# Mutating an antibody Fv against SsrA-binding protein

The target is SsrA-binding protein from Bacteria candidate phyla: MKIVAQNKKALFDYEILKKFKAGILLTGAEVKSIRQSKVNLKGSYVTPDKNAMWIENMHVSPYQPNNQKDYNPTRKRKLLLKQKEIEELTKAFHDKGQTIIGLAIEIEGKFIKLEIAIGRGKKKYDKRETIKKRDLDREMRKKI

The starting antibody Fv is: VH: DVQLQESGPSLVKPSQTLSLTCSVTGDFNTKNSWSWIRKFPGNRLEYMGYVNFLGNTRYNPSLKSRISITRDTSKNQYYLDLNSVTTEDTATYYCANRSLDYWGQGTLVTVSA VL: DIVLTQSPATLSVTPGNSVSLSCRASQSIFDQLHWYQQKSHESPRLLIKAAKILESGIPSRFSGSGSGTDFTLSINSVETEDFGMYFCQQDFDSPYTFGGGTKLEIK

The predicted pose of the binder on its target:
């Protein structure tokens, strides 16, 4: 098993609740690009549509640009998942505070697999309010 | 607890752009998605679209050429622009989260000459 | 687009009686059907999510059933505060859609 892409920023930004492994419906040119690690998961996300899950904003560089002139490197791509997994992910997508993100792309032999996860964004507001409260408390003590 | 509030003009002339703001407070999860929904006279609800935390959008195809949903995450504000309005766009407009379990109070927008 | 058909359009009931509201989807949406209440001059309120799951803070006299294409919201012993509009909504497939609503009114 070889990891060819990781979404390291996602692990910083999200609490990971559950992970899934999915296939990806790819063209032959995209398979070749991914095997050369010419793929980027940063900013990718997964959405339900048409009783399927789709990875969006996953960048796969063109393998032979002259032969792929109408190619969209960030085209949405269908994920290959069991029906029960699609149902679980669809419910999670609609649950408050949850997002489905792409974590890693792995190669095992002939197969390219995408690790995706249900994640919850880490709270930004609490950090700012904690700092503001601590600073206010320090100022109040100085006045005494 | 998340609170949402719509703001904007209550009267818009035909052919103009309807522009609304959704202000979100109490949201500790900065990776949320936010939706716009409208309710027509006669109690018909229409889901208009959403914007995710990355700024990517999904729109109802019936509005695709007229709708724009944008954001300013530093202000925790989310915007609806609906172009080329007609009297048929008269509705109460709501913002909500994507799961539709937190709703704003709604704002009535009347489109008339 | 997935069409949700609610029936009846208006339901008149004496407080204390029980009622059932119907929502039918134009194709299977599994259990991705949600129920909302909207009283006059208020925002919609989520009652039941995923066909059967009672939302926190919603009275237990509300319940949901069904899957696939046929869904029911039941209100056991209707109270005066329950009068208003009821909508079903699906988020199985885009665009998300709402039913036309059922008005629950005092008889």
């Amino acid at each position: 098993m070889k990891i060819v892409a990781q979404n390291k920023k996602a692990l910083f930004d999200y609490e990971i609740l559950k992970k899934f492994k999915a296939g990806i419906l790819l063209t032959g040119a995209e398979v070749k690009s991914i095997r050369q690690s010419k793929v980027n998961l940063k900013g990718s996300y997964v959405t339900p549509d048409k009783n399927a899950m789709w990875i969006e904003n996953m960048h796969v560089s063109p393998y032979q640009p002259n032969n792929q002139k109408d190619y969209n490197p960030t085209r949405k791509r269908k994920l290959l998942l069991k029906q029960k997994e699609i149902e679980e992910l669809t419910k999670a997508f609609h649950d408050k505070g949850q997002t489905i993100i792409g974590l890693a792309i792995e190669i095992e032999g002939k197969f390219i697999k995408l690790e995706i996860a249900i994640g919850r964004g880490k709270k930004k507001y609490d950090k700012r309010e904690t700092i503001k409260k601590r600073d206010l408390d320090r100022e109040m003590r100085k006045k005494i | 607890d998340v609170q949402l509030q719509e703001s904007g003009p209550s009267l818009v002339k035909p052919s103009q752009t309807l522009s609304l703001t959704c202000s979100v407070t109490g949201d500790f999860n900065t990776k949320n998605s936010w939706s716009w929904i409208r309710k027509f006279p006669g109690n018909r609800l229409e889901y208009m679209g959403y914007v995710n935390f990355l700024g990517n959008t999904r729109y109802n195809p019936s509005l695709k050429s007229r709708i724009s949903i944008t954001r300013d995450t530093s202000k925790n504000q989310y915007y609806l622009d609906l172009n080329s309005v007609t009297t048929e766009d008269t509705a109460t407009y709501y913002c909500a989260n994507r799961s539709l379990d937190y709703w704003g109070q709604g704002t009535l927008v009347t489109v008339s000459a | 687009d997935i069409v949700l058909t609610q029936s009846p359009a208006t339901l008149s009931v004496t407080p204390g009686n029980s009622v059932s509201l119907s929502c039918r989807a134009s194709q299977s949406i599994f259990d991705q059907l949600h129920w909302y209440q909207q009283k006059s001059h208020e925002s919609p309120r989520l009652l039941i999510k995923a066909a059967k799951i009672l939302e926190s803070g919603i009275p237990s006299r509300f319940s949901g059933s069904g899957s696939g294409t046929d869904f029911t919201l039941s209100i056991n012993s209707v109270e005066t505060e329950d009068f208003g509009m009821y909508f079903c909504q699906q988020d199985f497939d885009s665009p998300y859609t709402f039913g036309g609503g059922t008005k629950l009114e005092i008889k």

H: and L: mark heavy- and light-chain residues, unprefixed residues belong to the target, and numbering runs sequentially along each chain. All structures and binding effects here are computed, not measured.

The site includes a helix carrying Glu87, Lys91, Phe93 and His94, the following loop from Asp95 to Gly97, and strands bearing Tyr14, Tyr45 and Thr99.

## Round 1: L:Asp31 to Ser

Once L:Asp31 becomes Ser, predicted affinity is lower. This CDR-L1 aspartate forms a salt bridge with Lys91, which neutral serine cannot replace. The variant has no reliable pose, so blaming the missing charge is an inference.

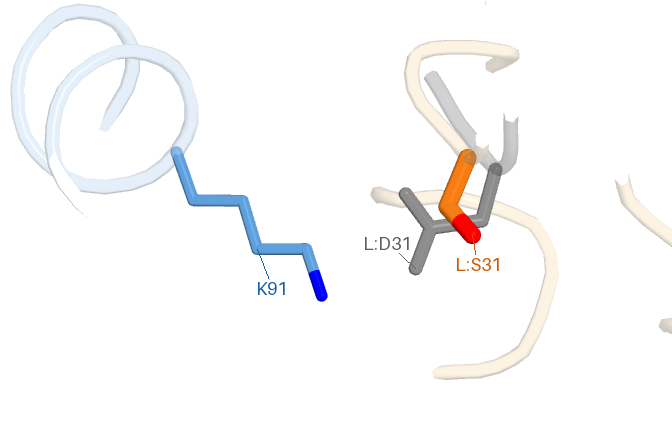
L:Asp31 to Ser beside Lys91, with the old side chain gray, the new one orange and the target blue. The close-ups each come from a single predicted structure, whose polar contacts are dashed; the text counts only contacts that most of the models share.

## Round 2: H:Ser99 to His

The H:Ser99 to His variant is predicted to be a far worse binder than the best design so far. This CDR-H3 serine only grazes His94, Asp95 and Lys96. With histidine the complex cannot be modelled confidently, perhaps because the ring lacks room.

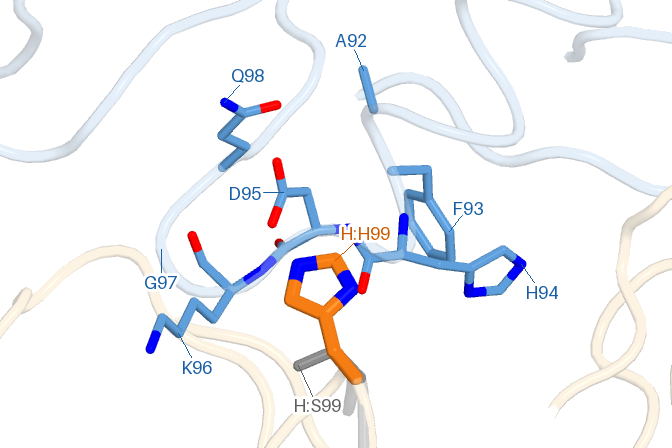
H:Ser99 to His, laid onto the earlier pose near Ala92 through Gln98.

## Round 3: H:Asn52 to Val and L:Phe92 to Thr

With H:Asn52 to Val and L:Phe92 to Thr, modelled binding is much weaker. The CDR-H2 asparagine brushes Tyr45, while the CDR-L3 phenylalanine rests against Asn51. Threonine offers less packing surface, but no dependable pose emerges and either mutation could be responsible.

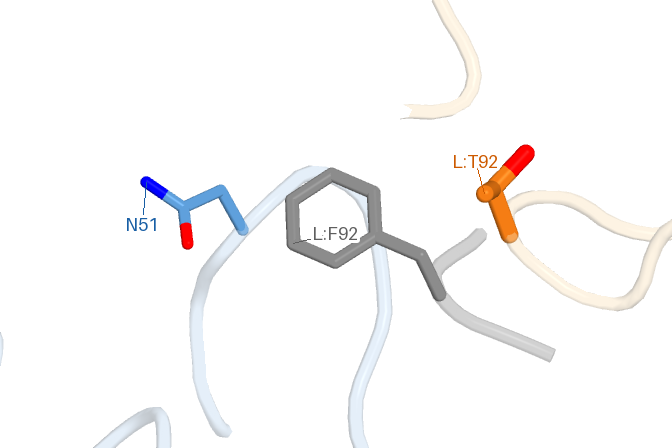
L:Phe92 to Thr next to Asn51.

## Round 4: H:Asn29 to Ser and H:Arg98 to Lys

For H:Asn29 to Ser with H:Arg98 to Lys, the prediction is weakened binding. Position 29 in CDR-H1 stays peripheral. In CDR-H3, lysine keeps arginine's hydrogen bonds to the Phe93 and Gln98 backbone but loses its packing against Phe93. H:Tyr102 also loses its hydrogen bond to Lys96. Arginine's broad, flat tip may fit better, though the mutations are not separated.

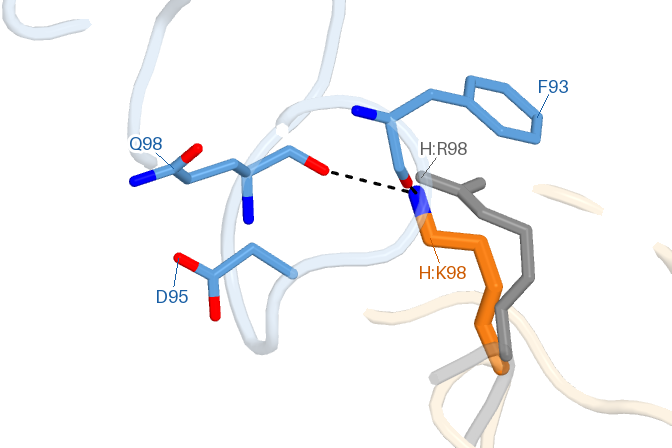
H:Arg98 to Lys with Phe93, Asp95 and Gln98.

## Round 5: H:Ser99 to Pro and L:Phe30 to Tyr

Expected affinity drops once H:Ser99 to Pro and L:Phe30 to Tyr are in place. Proline still skims His94 and Lys96, but neighboring H:Arg98 loses its hydrogen bond to Gln98, possibly because the loop stiffens. In CDR-L1, tyrosine gives up phenylalanine's packing against Glu87 and only brushes Asn51 and Gln83.

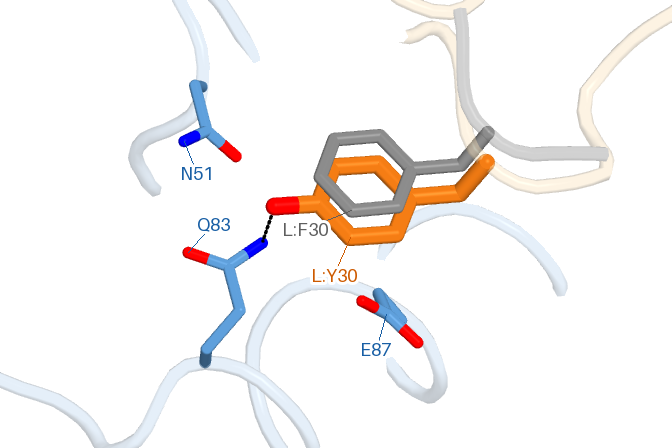
L:Phe30 to Tyr among Asn51, Gln83 and Glu87.

## Round 6: H:Asn52 to Leu and H:Arg58 to Ser

The variant with H:Asn52 to Leu and H:Arg58 to Ser is predicted to bind about as well as the best design so far, and is not kept. Leucine adds hydrophobic packing against Tyr45 and Phe93. Serine, also in CDR-H2, gives up arginine's Thr47 hydrogen bond and Glu56 salt bridge, but removes a positive charge near Lys76. Gains and losses may cancel.

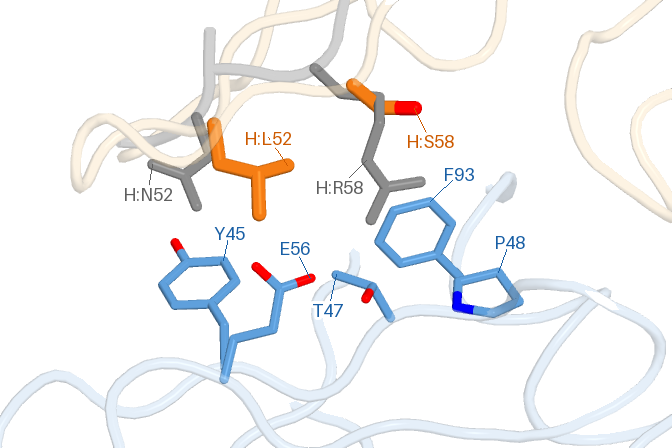
H:Arg58 to Ser and H:Asn52 to Leu with Tyr45, Thr47, Glu56 and Phe93.

## Round 7: H:Ser99 to Trp

In the H:Ser99 to Trp variant, computed binding is far weaker. Serine's light contact with His94 through Lys96 gives way to an uncertain pose, consistent with too little space for a bulky indole.

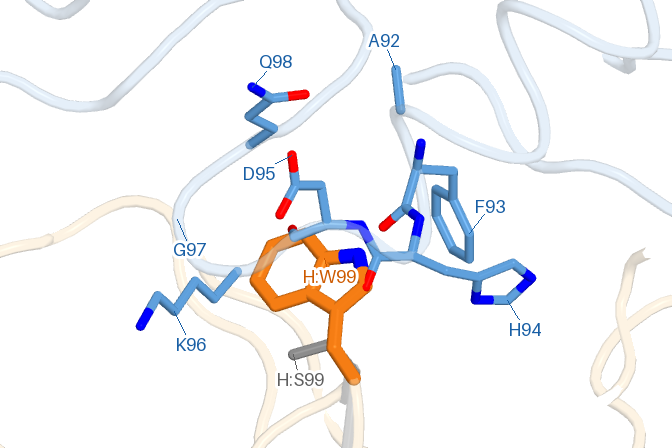
H:Ser99 to Trp, overlaid on the earlier pose beside Ala92 through Gln98.

## Round 8: H:Ser99 to Leu

H:Ser99 to Leu weakens predicted binding. The loss is smaller than with the aromatic rings, but again no trustworthy pose results. Even a medium-sized hydrophobic side chain seems ill suited to this polar stretch.

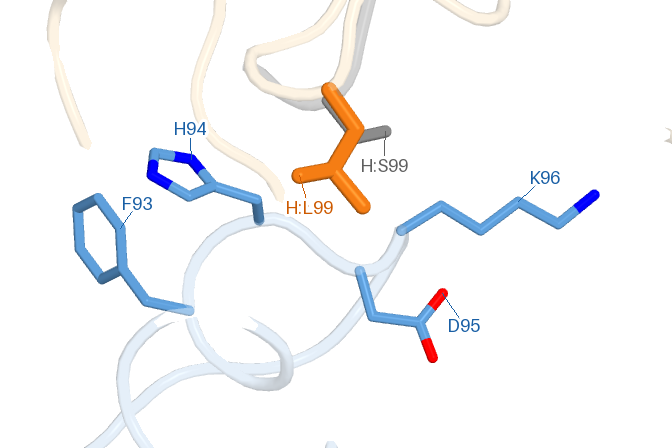
H:Ser99 to Leu, placed on the earlier pose by Phe93 through Lys96.

## Round 9: H:Ser99 to Arg

Once H:Ser99 becomes Arg, predicted affinity is far lower. Arginine could in principle pair with Asp95, but the pose is unresolved. Limited space is a plausible common explanation here, since every replacement tried is larger than serine.

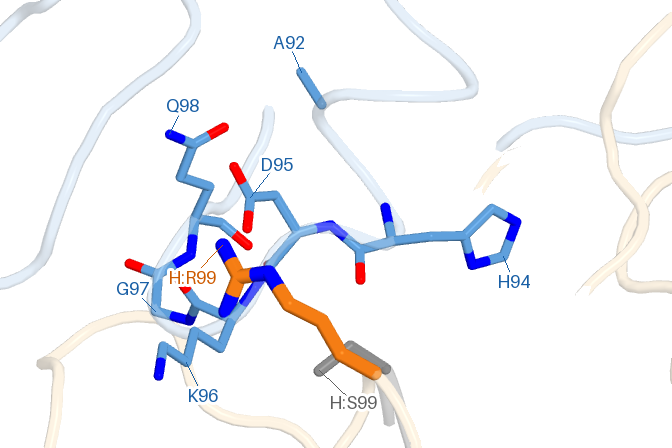
H:Ser99 to Arg, laid onto the earlier pose near His94, Asp95 and Lys96.

## Round 10: H:Leu54 to Tyr and H:Arg98 to Ile

Combining H:Leu54 to Tyr with H:Arg98 to Ile gives a worse predicted binder. In CDR-H2, tyrosine keeps leucine's contact with Gly43 but loses Tyr45. Isoleucine still lies against Phe93, yet its side chain cannot hydrogen-bond to the target backbone. The H:Phe53 contact with Tyr14 and the L:Lys49 salt bridge with Asp95 also disappear.

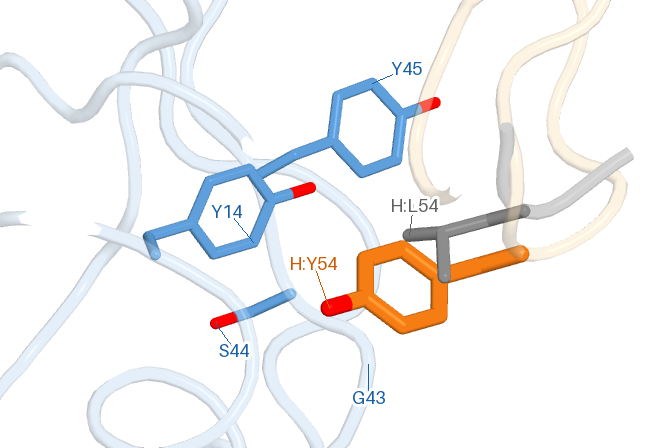
H:Leu54 to Tyr with Tyr14, Gly43, Ser44 and Tyr45.

## Round 11: H:Lys31 to Glu and H:Tyr50 to Asp

With H:Lys31 to Glu and H:Tyr50 to Asp, the modelled interaction is much weaker. The CDR-H1 lysine lies against Asp13, Tyr14 and Gly121, and the CDR-H2 tyrosine grazes Thr47 and Phe93. Negative charge beside Asp13 or hydrophobic Phe93 could be unfavorable, but without a credible pose the cause stays open.

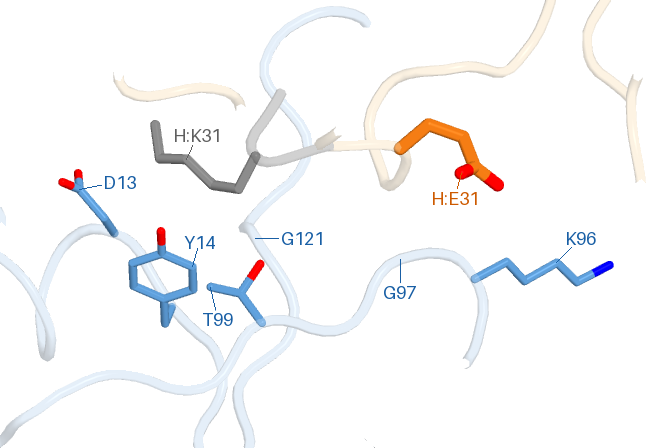
H:Lys31 to Glu, overlaid on the earlier pose near Asp13, Tyr14 and Gly121.

## Round 12: H:Tyr102 to Asn and L:Asp91 to Ser

For H:Tyr102 to Asn with L:Asp91 to Ser, the prediction is improved binding, and this becomes the best design so far. Asparagine in CDR-H3 loses tyrosine's contact with Lys96. Serine in CDR-L3 drops aspartate's hydrogen bonds to His94 but still sits against it. His94 now hydrogen-bonds to L:His34 and the H:Ser99 backbone, so the smaller side chain may let it settle among new partners.

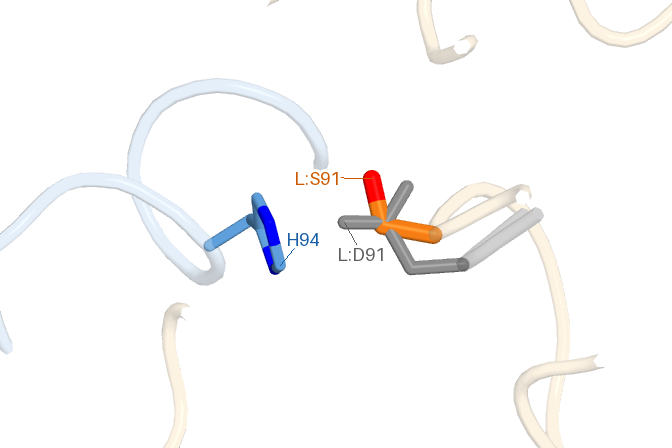
L:Asp91 to Ser beside His94.

## Round 13: H:Asn56 to Asp and L:Asp93 to Ala

Adding H:Asn56 to Asp and L:Asp93 to Ala leaves expected affinity about the same, and neither is kept. Aspartate in CDR-H2 preserves the hydrogen bond and packing with Tyr45. Alanine in CDR-L3 removes a negative charge near Asp49 and trades a hydrogen bond to the Lys50 backbone for packing. L:Phe92 gains contact with Lys50, perhaps offset by lost contacts with Thr47, Glu87 and His94.

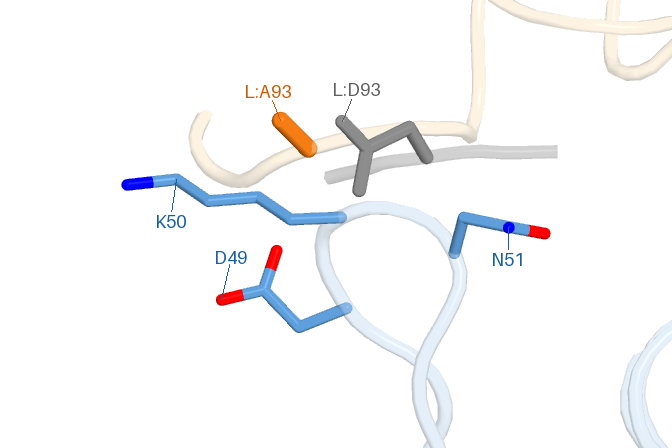
L:Asp93 to Ala with Asp49, Lys50 and Asn51.

## Round 14: H:Asn29 to Met and H:Asn102 to Tyr

The variant with H:Asn29 to Met and H:Asn102 to Tyr is a better predicted binder than the best design so far, and replaces it. The restored tyrosine rests against Lys96 again, which suggests that losing it was not what helped in round 12. Methionine makes no lasting target contact, so contacts do not explain any role it has. Elsewhere, H:Phe53 gains Tyr45 and Ile101 and L:Gln32 reaches Thr90, while H:Lys31 leaves Asp13 and Tyr14.

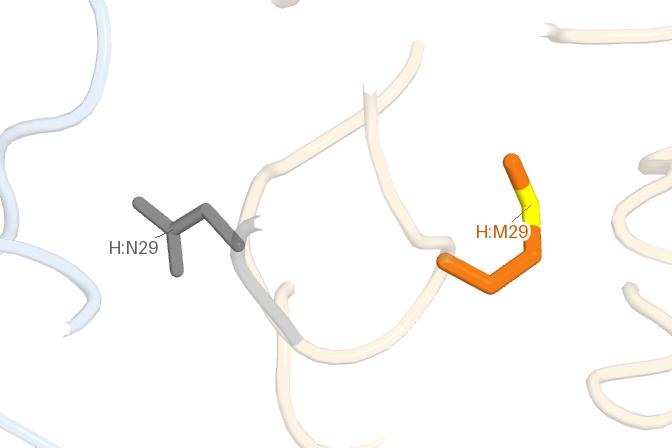
H:Asn29 to Met, with the old binder laid onto the new pose and no target residue close enough to draw.

## Round 15: H:Asn32 to Asp

In the H:Asn32 to Asp variant, computed binding is stronger, and the mutation is carried forward. The CDR-H1 asparagine only brushes Gly97, whereas aspartate nestles against it and hydrogen-bonds to its backbone. A carboxylate is a good acceptor for a backbone NH, which may explain the gain despite a lost salt bridge between L:Glu55 and Lys96.

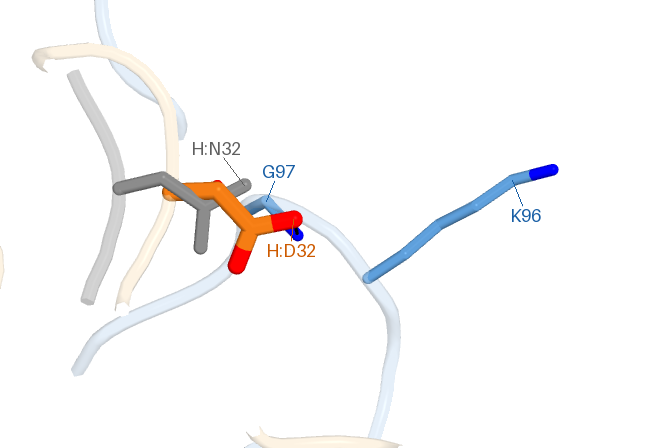
H:Asn32 to Asp beside Lys96 and Gly97.

## Round 16: H:Arg98 to Lys and L:Phe30 to Tyr

Together, H:Arg98 to Lys and L:Phe30 to Tyr weaken predicted binding. Lysine holds Phe93 but loses the Gln98 hydrogen bond. Tyrosine leaves Glu87 to contact Gln83 and hydrogen-bond to Asn51, and L:His34 lets go of His94. Both mutations have appeared in other weaker variants, though never alone.

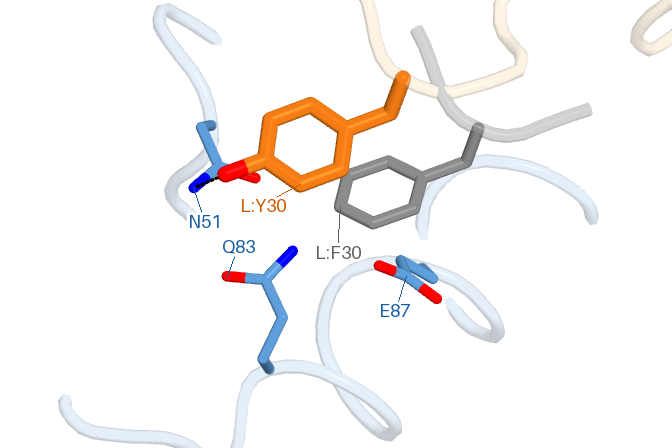
L:Phe30 to Tyr with Asn51, Gln83 and Glu87.

## The final design

The best design overall comes from round 15: VH: DVQLQESGPSLVKPSQTLSLTCSVTGDFMTKDSWSWIRKFPGNRLEYMGYVNFLGNTRYNPSLKSRISITRDTSKNQYYLDLNSVTTEDTATYYCANRSLDYWGQGTLVTVSA VL: DIVLTQSPATLSVTPGNSVSLSCRASQSIFDQLHWYQQKSHESPRLLIKAAKILESGIPSRFSGSGSGTDFTLSINSVETEDFGMYFCQQSFDSPYTFGGGTKLEIK

It carries H:Asn29 to Met, H:Asn32 to Asp and L:Asp91 to Ser. Its modelled interface is confident, and it is predicted to bind far better than the start.

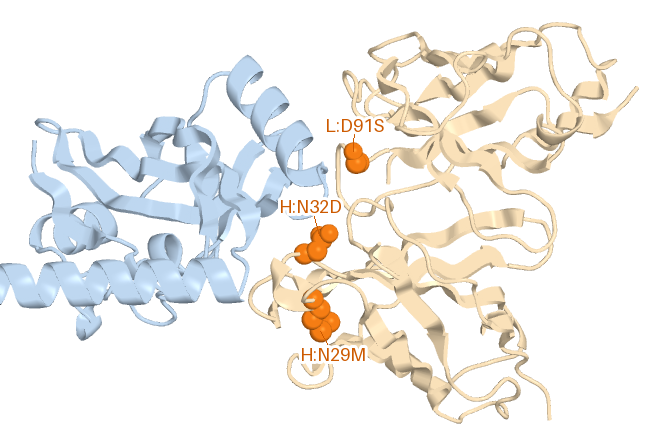
The final complex, with the target pale blue, the binder pale orange and side chains that differ from the start as orange spheres.

## What this target wants

The predictions favor a close, polar fit from Phe93 to Gln98. H:Arg98 supplies backbone hydrogen bonds and packing, H:Asp32 meets the Gly97 backbone, and His94 sits among L:His34 and small serines at H:99 and L:91.

Around this core, the favored design keeps charge pairs from L:Asp31 to Lys91 and L:Lys49 to Asp95. Aromatic or hydrophobic side chains provide packing: H:Phe53 on Tyr14 and Thr99, H:Leu54 on Tyr45, H:Tyr102 on Lys96, L:Phe30 on Glu87 and L:Phe92 on Asn51.

The predictions argue most clearly against enlarging H:Ser99, and also against losing the charge at L:31. Evidence from paired mutations adds caution about replacing H:Arg98, putting tyrosine at L:30, or introducing acids at H:31 and H:50 together.